# A minibinder interface on acyl-CoA thioesterase-1

An arginine projecting from a helix was the most distinctive residue of the site studied on acyl-CoA thioesterase-1 from Pseudomonadota. The rest of the site consisted mostly of loops and included a hydrophobic patch rich in leucine and methionine. A script introduced mutations into a 92-residue helical minibinder, building each variant on the best design so far, here called the parent sequence. All structures and all shifts in binding came from computation, and none was checked by experiment.

Target sequence: MPSAYAAIARAMQWALALCVLTFMPPALAQTPAGGKTVLVMGDSLSAGYGLGPREGWVPLTAVKLSREAPGWTLVNASVSGETSAGGAARIGAQLQRVKPAVVVIELGANDGLRGLPLAQTKANLDKMIRASQGAGAKVLVLGMRMPPNLGRDYTQGFADTFSALAKQYKTAFVPFFLEPIASDRANFQPDNLHPTAAAQPAIRDHVWPALAPLLK

Starting binder sequence: MAELRRRLARYRANPGDRSEETYERLIREYVRLLRAHGFRNATEFRRIFDPRTRSPEARELRELFDALVAVSPWGIWVLAYVEDALAREAER

Here is the predicted structure of the unmutated complex.
């Protein structure tokens, strides 16, 4: 039979082990961030290059939002010339500042025009989607197409980058952002790259069916 | 130029016969026409879109470009293909 002294010694050893505290945050502590805000992370196509301040598809979407989804606001954090790398570098600070419920990603066109490695473009967009969803936001990905001047594998791989990520993360998705206006040169500014003010309502209306369900 | 115009019209009229390979051949024919008419780099090519460029050849090349864009799976950004193809030809 063990002595009373041995039982006391065991009790003291177990008492010294009691100081470990584990904190398991409840799943409910991961409530989606912020109010009813749409954050747009895009390039010159969303920044409204060459347009007046109310003319771009993003400000037009903000007007439509105010009428059709009261209580929602829109923050445009788009930067002309931005690549997916620039977006990936900035997304954390933008999520912290804005605390959006919805993130719209319109990046990759500058990557494609420069012929940047598709694996890098994919990794950067992946980071943006994961950071956005990890902050509690729903995501809309706006895809793009590149002509085959860098070869068919690049052209196909570029388009597939957007669709693969949208499928993997179950985001909302528009496969070709500029599709409704892209085949008429009259829809483009003299640079033949950036859409005119007159083309912007068609772009807004092309995006809206994929955006609206995310607004609850 | 008349030959390319007819090929583009046929390509547009026959959607079941459209392929990206055929479209790329039409772009390459367009690039050859540009060079043959003195538009040999991106700067010279852009002049066809200036309304002050009044030669009948520049007008026809502009109309052919618009026809190429109208059937492009990539929209107007096929322009980057044309400019890149001109740059590669200039290196030869």
């Amino acid at each position: 039979m063990p002595s009373a002294y041995a039982a006391i010694a065991r009790a003291m050893q177990w008492a010294l082990a009691l100081c470990v505290l584990t904190f398991m945050p409840p799943a409910l502590a991961q409530t989606p961030a912020g109010g009813k805000t749409v954050l747009v992370m895009g390039d010159s196509l969303s920044a409204g290059y060459g347009l007046g301040p109310r003319e771009g598809w993003v400000p037009l979407t903000a007007v439509k939002l105010s009428r059709e989804a009261p209580g929602w606001t829109l923050v445009n954090a788009s930067v002309s010339g931005e690549t997916s790398a620039g977006g990936a570098a900035r997304i954390g600070a933008q999520l912290q500042r804005v605390k959006p419920a919805v993130v719209v990603i319109e990046l990759g066109a500058n990557d494609g025009l420069r012929g940047l490695p598709l694996a890098q473009t994919k990794a950067n967009l992946d980071k943006m989607i994961r950071a956005s969803q990890g902050a509690g936001a729903k995501v809309l990905v706006l895809g793009m197409r590149m002509p085959p001047n860098l070869g068919r594998d690049y052209t196909q791989g570029f388009a597939d980058t957007f669709s693969a990520l949208a499928k993997q993360y179950k985001t909302a998705f528009v496969p070709f952002f500029l599709e409704p206006i892209a085949s008429d040169r009259a829809n483009f500014q003299p640079d033949n790259l950036h859409p005119t003010a007159a083309a912007q309502p068609a772009i807004r209306d092309h995006v809206w069916p994929a955006l609206a369900p995310l607004l609850k | 130029m008349a030959e390319l115009r007819r090929r583009l019209a046929r390509y547009r009229a026959n959607p079941g016969d459209r392929s990206e390979e055929t479209y790329e051949r039409l772009i390459r024919e367009y690039v050859r026409l540009l060079r043959a008419h003195g538009f040999r780099n991106a700067t010279e090519f852009r002049r066809i879109f200036d309304p002050r460029t009044r030669s009948p050849e520049a007008r026809e090349l502009r109309e052919l470009f618009d026809a190429l864009v109208a059937v492009s799976p990539w929209g107007i950004w096929v322009l980057a293909y044309v400019e890149d193809a001109l740059a590669r030809e200039a290196e030869r």

In the starting model, that arginine, target R185, lay against binder F49, F65 and I76 and formed a salt bridge with binder D66. On binder helix 5, W77 rested on the hydrophobic patch (target L45, A109, L113, M144, M146, L178 and L193). Binder E24, W74, Y81 and D84 lined the target loop running from M146 to N149.

## Helix 5 and the loop leading into it

The variant I76A+W77R+Y81W was predicted to bind far worse than the parent sequence. In the parent, W77 had covered the hydrophobic patch and hydrogen-bonded to the backbone of target L193, while I76 had touched target R185, F188 and N192, and Y81 target P148 and N149. The variant could not be placed reliably on the target. A charge in the nonpolar patch was a plausible cause, although the three mutations were not separated.

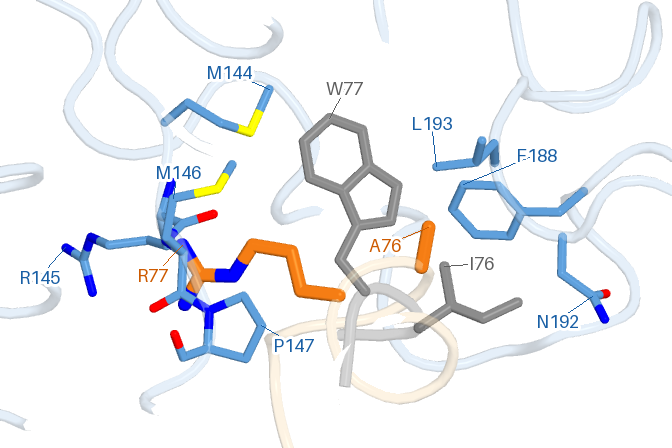
W77R and I76A overlaid on the parent pose near target M144, M146, F188 and L193, with old side chains in gray, new ones in orange and target residues in blue. Each close-up shows one of several predicted models, with close polar atoms joined by dashes; the text goes by what most predictions agree on, which may be fewer bonds.

D66Q+W74Y+I76P was predicted to be very harmful, and it yielded no dependable model of the complex. D66Q removed the charge that had paired with target R185, and W74Y replaced a ring that had lain on target M146, P147, P148 and T155. Proline also lacks the amide hydrogen that I76 may have used in its backbone hydrogen bond to target A182. Any of these changes could have contributed.

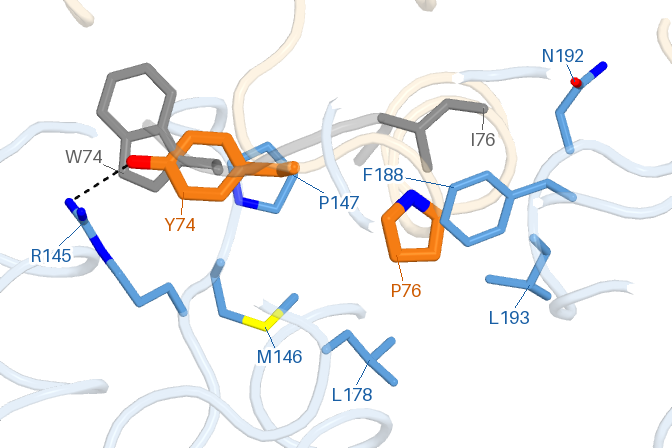
W74Y and I76P beside target M146, P147, F188 and N192.

## The surroundings of target R185

With E20Q+F65Y+D66S, predicted binding was far worse, and the binder's position became uncertain. E20, on helix 2, had only grazed target R152, whereas F65 and D66, on helix 4, had both engaged target R185. The lost salt bridge or the added hydroxyl therefore seemed a likelier cause than E20Q.

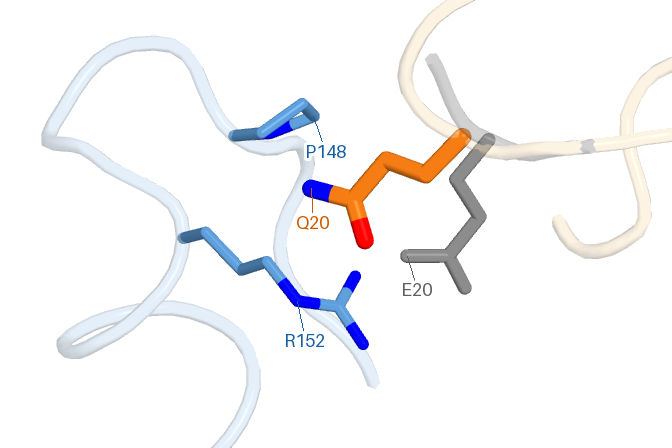
E20Q overlaid on the parent pose, with target P148 and R152.

The combination L26M+I76G+E89R was predicted to bind much worse, with no trustworthy bound arrangement. Neither L26 nor E89 had made a consistent contact with the target. Suspicion thus fell on I76G, which removed the side chain lying against target R185, F188 and N192 and may have loosened helix 5.

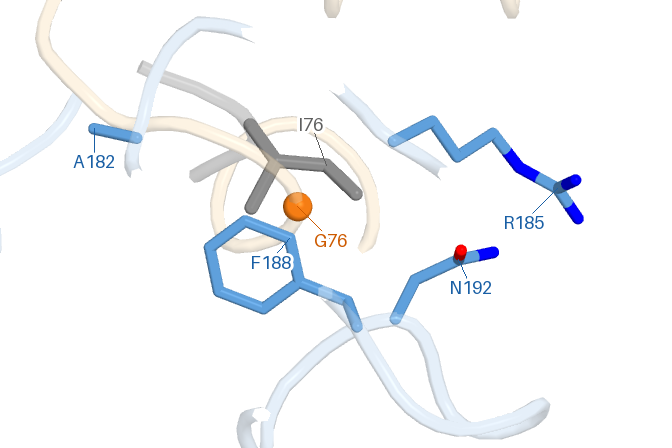
I76G among target A182, R185, F188 and N192.

V69P, made alone, was predicted to be strongly harmful. Valine had rested on target S183 from within helix 4, where proline would be expected to disrupt the helical hydrogen bonds. A distorted helix might have displaced F65 and D66 as well, but no reliable complex was available to show this.

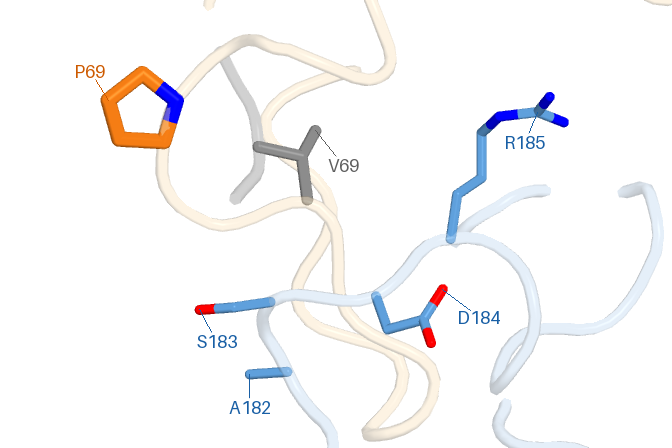
V69P superimposed on the parent pose, next to target A182, S183, D184 and R185.

The mutation G75A gave a variant predicted to bind far worse. This glycine, in the loop before helix 5, had only brushed target A182 and S183, yet one added methyl group left the binder without a well-defined placement. The loop may have needed a backbone conformation or a close approach that glycine permits.

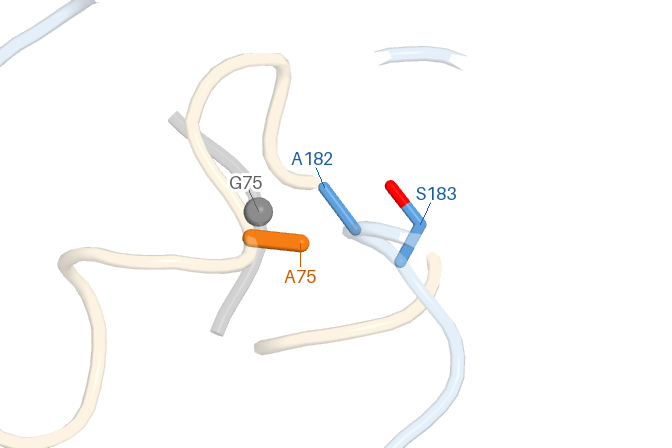
G75A overlaid on the parent pose beside target A182 and S183.

F49Y+R62D+V69H was predicted to be very harmful. In the parent, F49 had touched target R185, and the positive charge of R62 had sat close to the same arginine, so an aspartate at 62 looked electrostatically reasonable. Any benefit may have been outweighed by the larger, more polar residues at 49 and 69, although the modelled complex was too uncertain to tell.

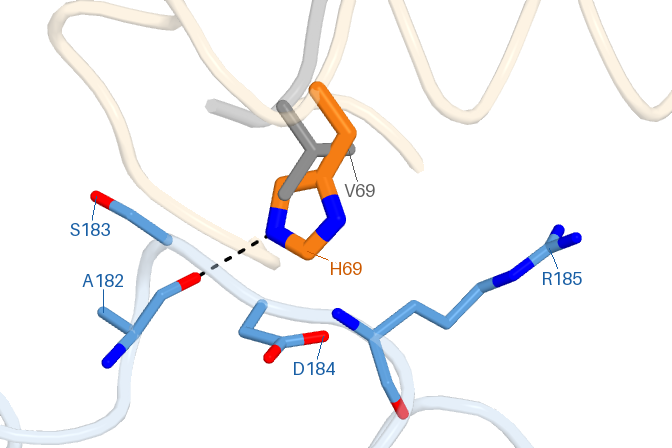
V69H facing target A182, S183, D184 and R185.

## Helix 5 between target L113 and N192

The A80V variant was predicted to bind better. Alanine had scarcely reached target P147 and N149, whereas valine made contact with target L113, and the neighbouring binder L79 gained contact with target L193. The larger nonpolar side chain probably filled space at the edge of the patch occupied by W77. This variant became the parent sequence.

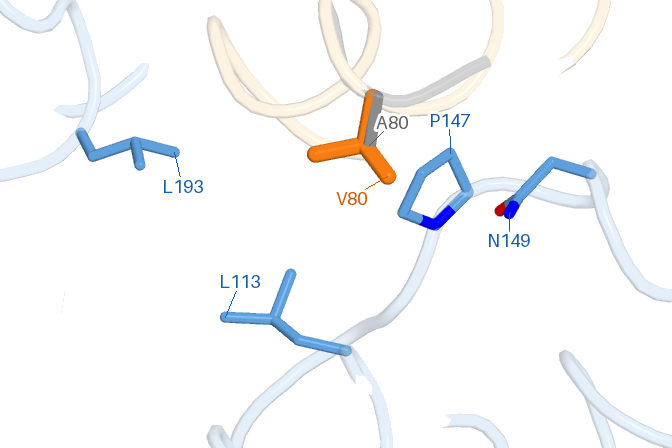
A80V with target L113, P147, N149 and L193.

On that background, F65Y+D66N+I76L was predicted to bind far worse, and no credible pose emerged. Asparagine could not preserve the salt bridge to target R185, and the other two mutations reshaped side chains that had leaned on the same arginine. Every variant lacking D66 had now fared badly, though always with other mutations present.

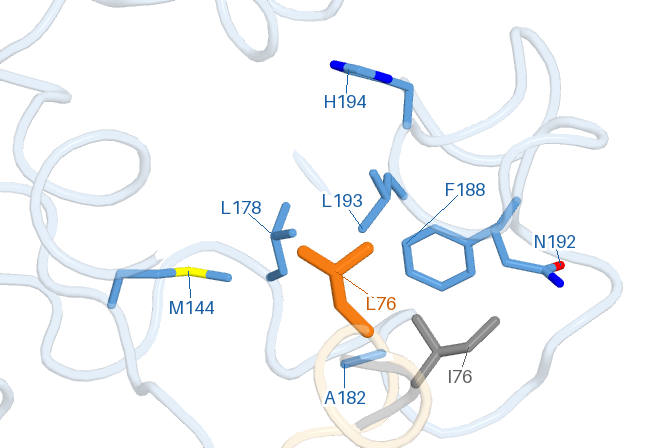
I76L laid over the parent pose, near target L178, A182, F188, N192 and L193.

I76S by itself was predicted to be harmful. Serine kept the backbone hydrogen bond to target A182 and the contact with F188, and it added a hydrogen bond to the backbone of target N192. However, isoleucine's packing against R185 and N192 disappeared, as did the hydrogen bond from binder D84 to target N149. These losses apparently outweighed the gains, which also included contacts of binder V69 with target R185 and binder W77 with target L178.

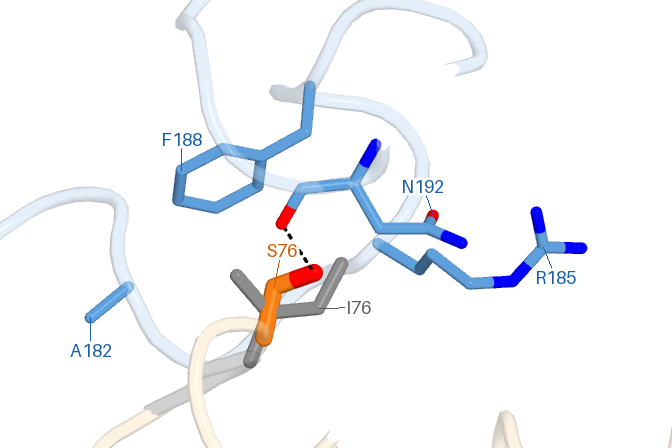
I76S surrounded by target A182, R185, F188 and N192.

D84H was predicted to be harmless, leaving binding about the same. Histidine still lay against target N149 but lacked the hydrogen bond that aspartate had made to it, which suggested that this bond contributed little. The parent sequence kept D84.

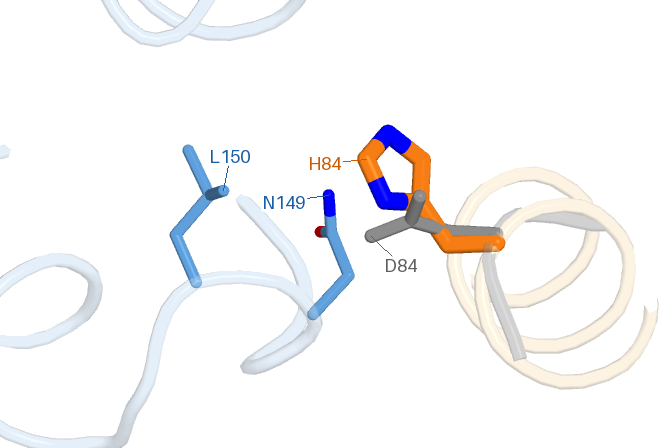
D84H alongside target N149 and L150.

The variant R54T+I76S+L79T was predicted to bind better. Loop position 54 had no lasting contact with the target before or after, and S76 made the same contacts as in the single mutant. T79 retained leucine's contacts with target N192 and L193 and added a hydrogen bond to N192. Elsewhere, binder F49 reached target P190 and N192, and binder F65 reached N192, while binder W74 lost target T155.

Because I76S alone had been unfavourable, the gain presumably depended on its companions. L79T was the more plausible contributor, since small hydroxyl side chains at 76 and 79 could together suit the polar N192, but an effect of R54T was not excluded. All three mutations joined A80V in the parent sequence.

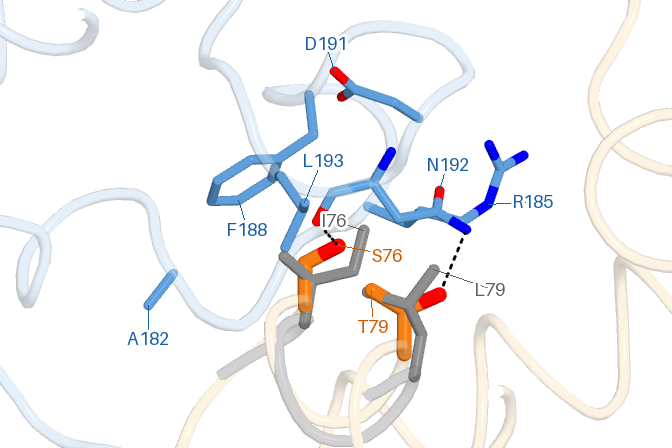
I76S and L79T with target A182, R185, F188, N192 and L193.

## The flanks of the site, from target S183 to R152

V69W was predicted to be strongly harmful. Tryptophan kept valine's contacts with target S183, D184 and R185, reached F188 and N192, and hydrogen-bonded to the backbone of A182. Binder W77 and T79 also gained hydrogen bonds to the target backbone, and R62 no longer lay near R185. Against this, binder F65 lost target N192, and W74 lost its hydrogen bond to the backbone of target M146. The bulky ring may have shifted the binder, but the contacts did not explain so large a decline.

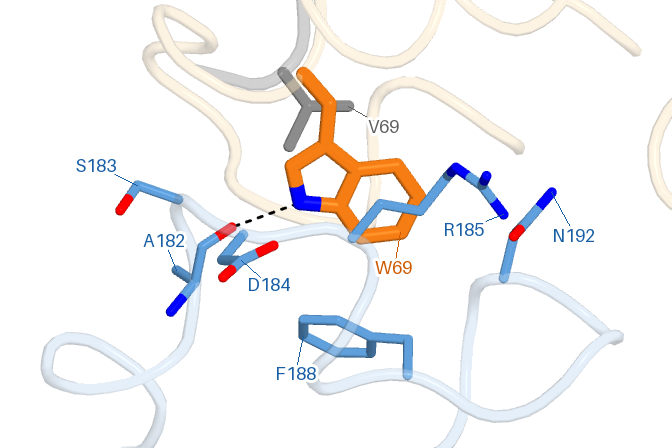
V69W against target A182, S183, D184, R185, F188 and N192.

For F49V+F65D+V80E, the prediction was far worse binding, with no settled position on the target. The mutations removed both aromatic rings from around target R185 and N192 and put a carboxylate where valine had met target L113. Loss of nonpolar packing was a reasonable explanation, though it could not be assigned to one position.

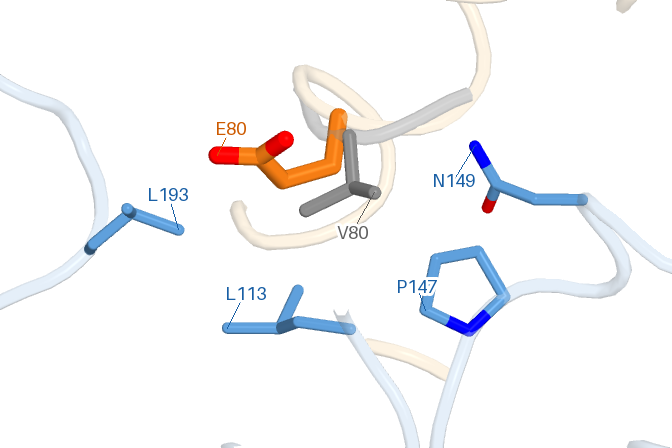
V80E near target L113, P147, N149 and L193.

The mutation E20A was predicted to be harmless but brought no clear benefit. Alanine still touched target R152, as glutamate had, while binder W74 gained target R145 and binder F49 lost target P190. The charge at position 20 thus appeared dispensable, and the parent sequence was retained.

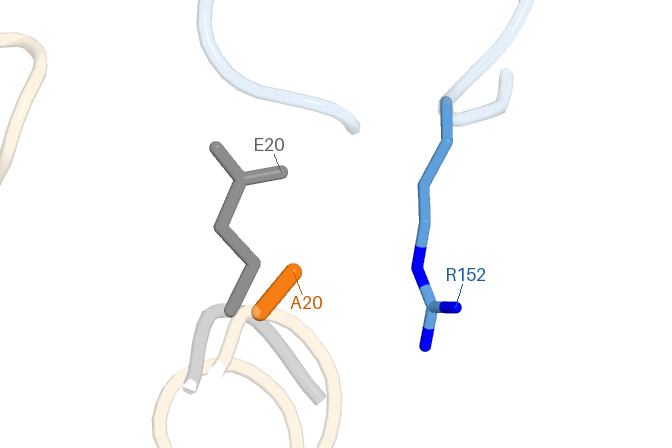
E20A next to target R152.

## The interface as a whole

The best design carried R54T+I76S+L79T+A80V. It was predicted to bind far better than the starting design, and its interface was modelled with confidence.

Final binder sequence: MAELRRRLARYRANPGDRSEETYERLIREYVRLLRAHGFRNATEFRRIFDPRTTSPEARELRELFDALVAVSPWGSWVTVYVEDALAREAER

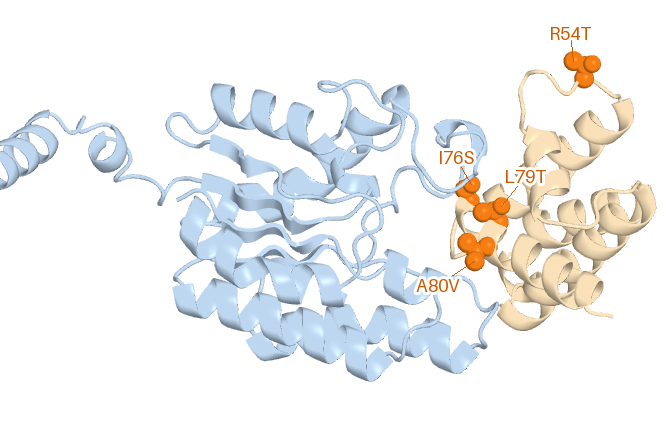
The whole final complex, with the target in pale blue, the binder in pale orange and the side chains changed by R54T+I76S+L79T+A80V as orange spheres.

Taken together, the predictions favoured a binder that covered the hydrophobic patch with a large aromatic residue, W77, and extended that cover at target L113 with a compact nonpolar residue, V80. Binder W74 and Y81 supplied rings for the loop around target P148. Near target R185, the preferred designs kept F49, F65 and the acidic D66. These aromatic and acidic positions had been changed only in combination, so their individual importance remained an inference. At target N192, the models favoured hydrogen bonds from binder S76 and T79, introduced together with T54, whereas serine at 76 alone was inferior to isoleucine.

The predictions also favoured keeping glycine at binder position 75 and valine at 69, where both proline and tryptophan were very costly. Variants that brought a charge to position 77 or 80 fared poorly, while the peripheral positions 20 and 84 tolerated the replacements tried. Additional contacts were no guarantee of better predicted binding, and the favoured mutations were modest ones that matched the polarity of the neighbouring target surface.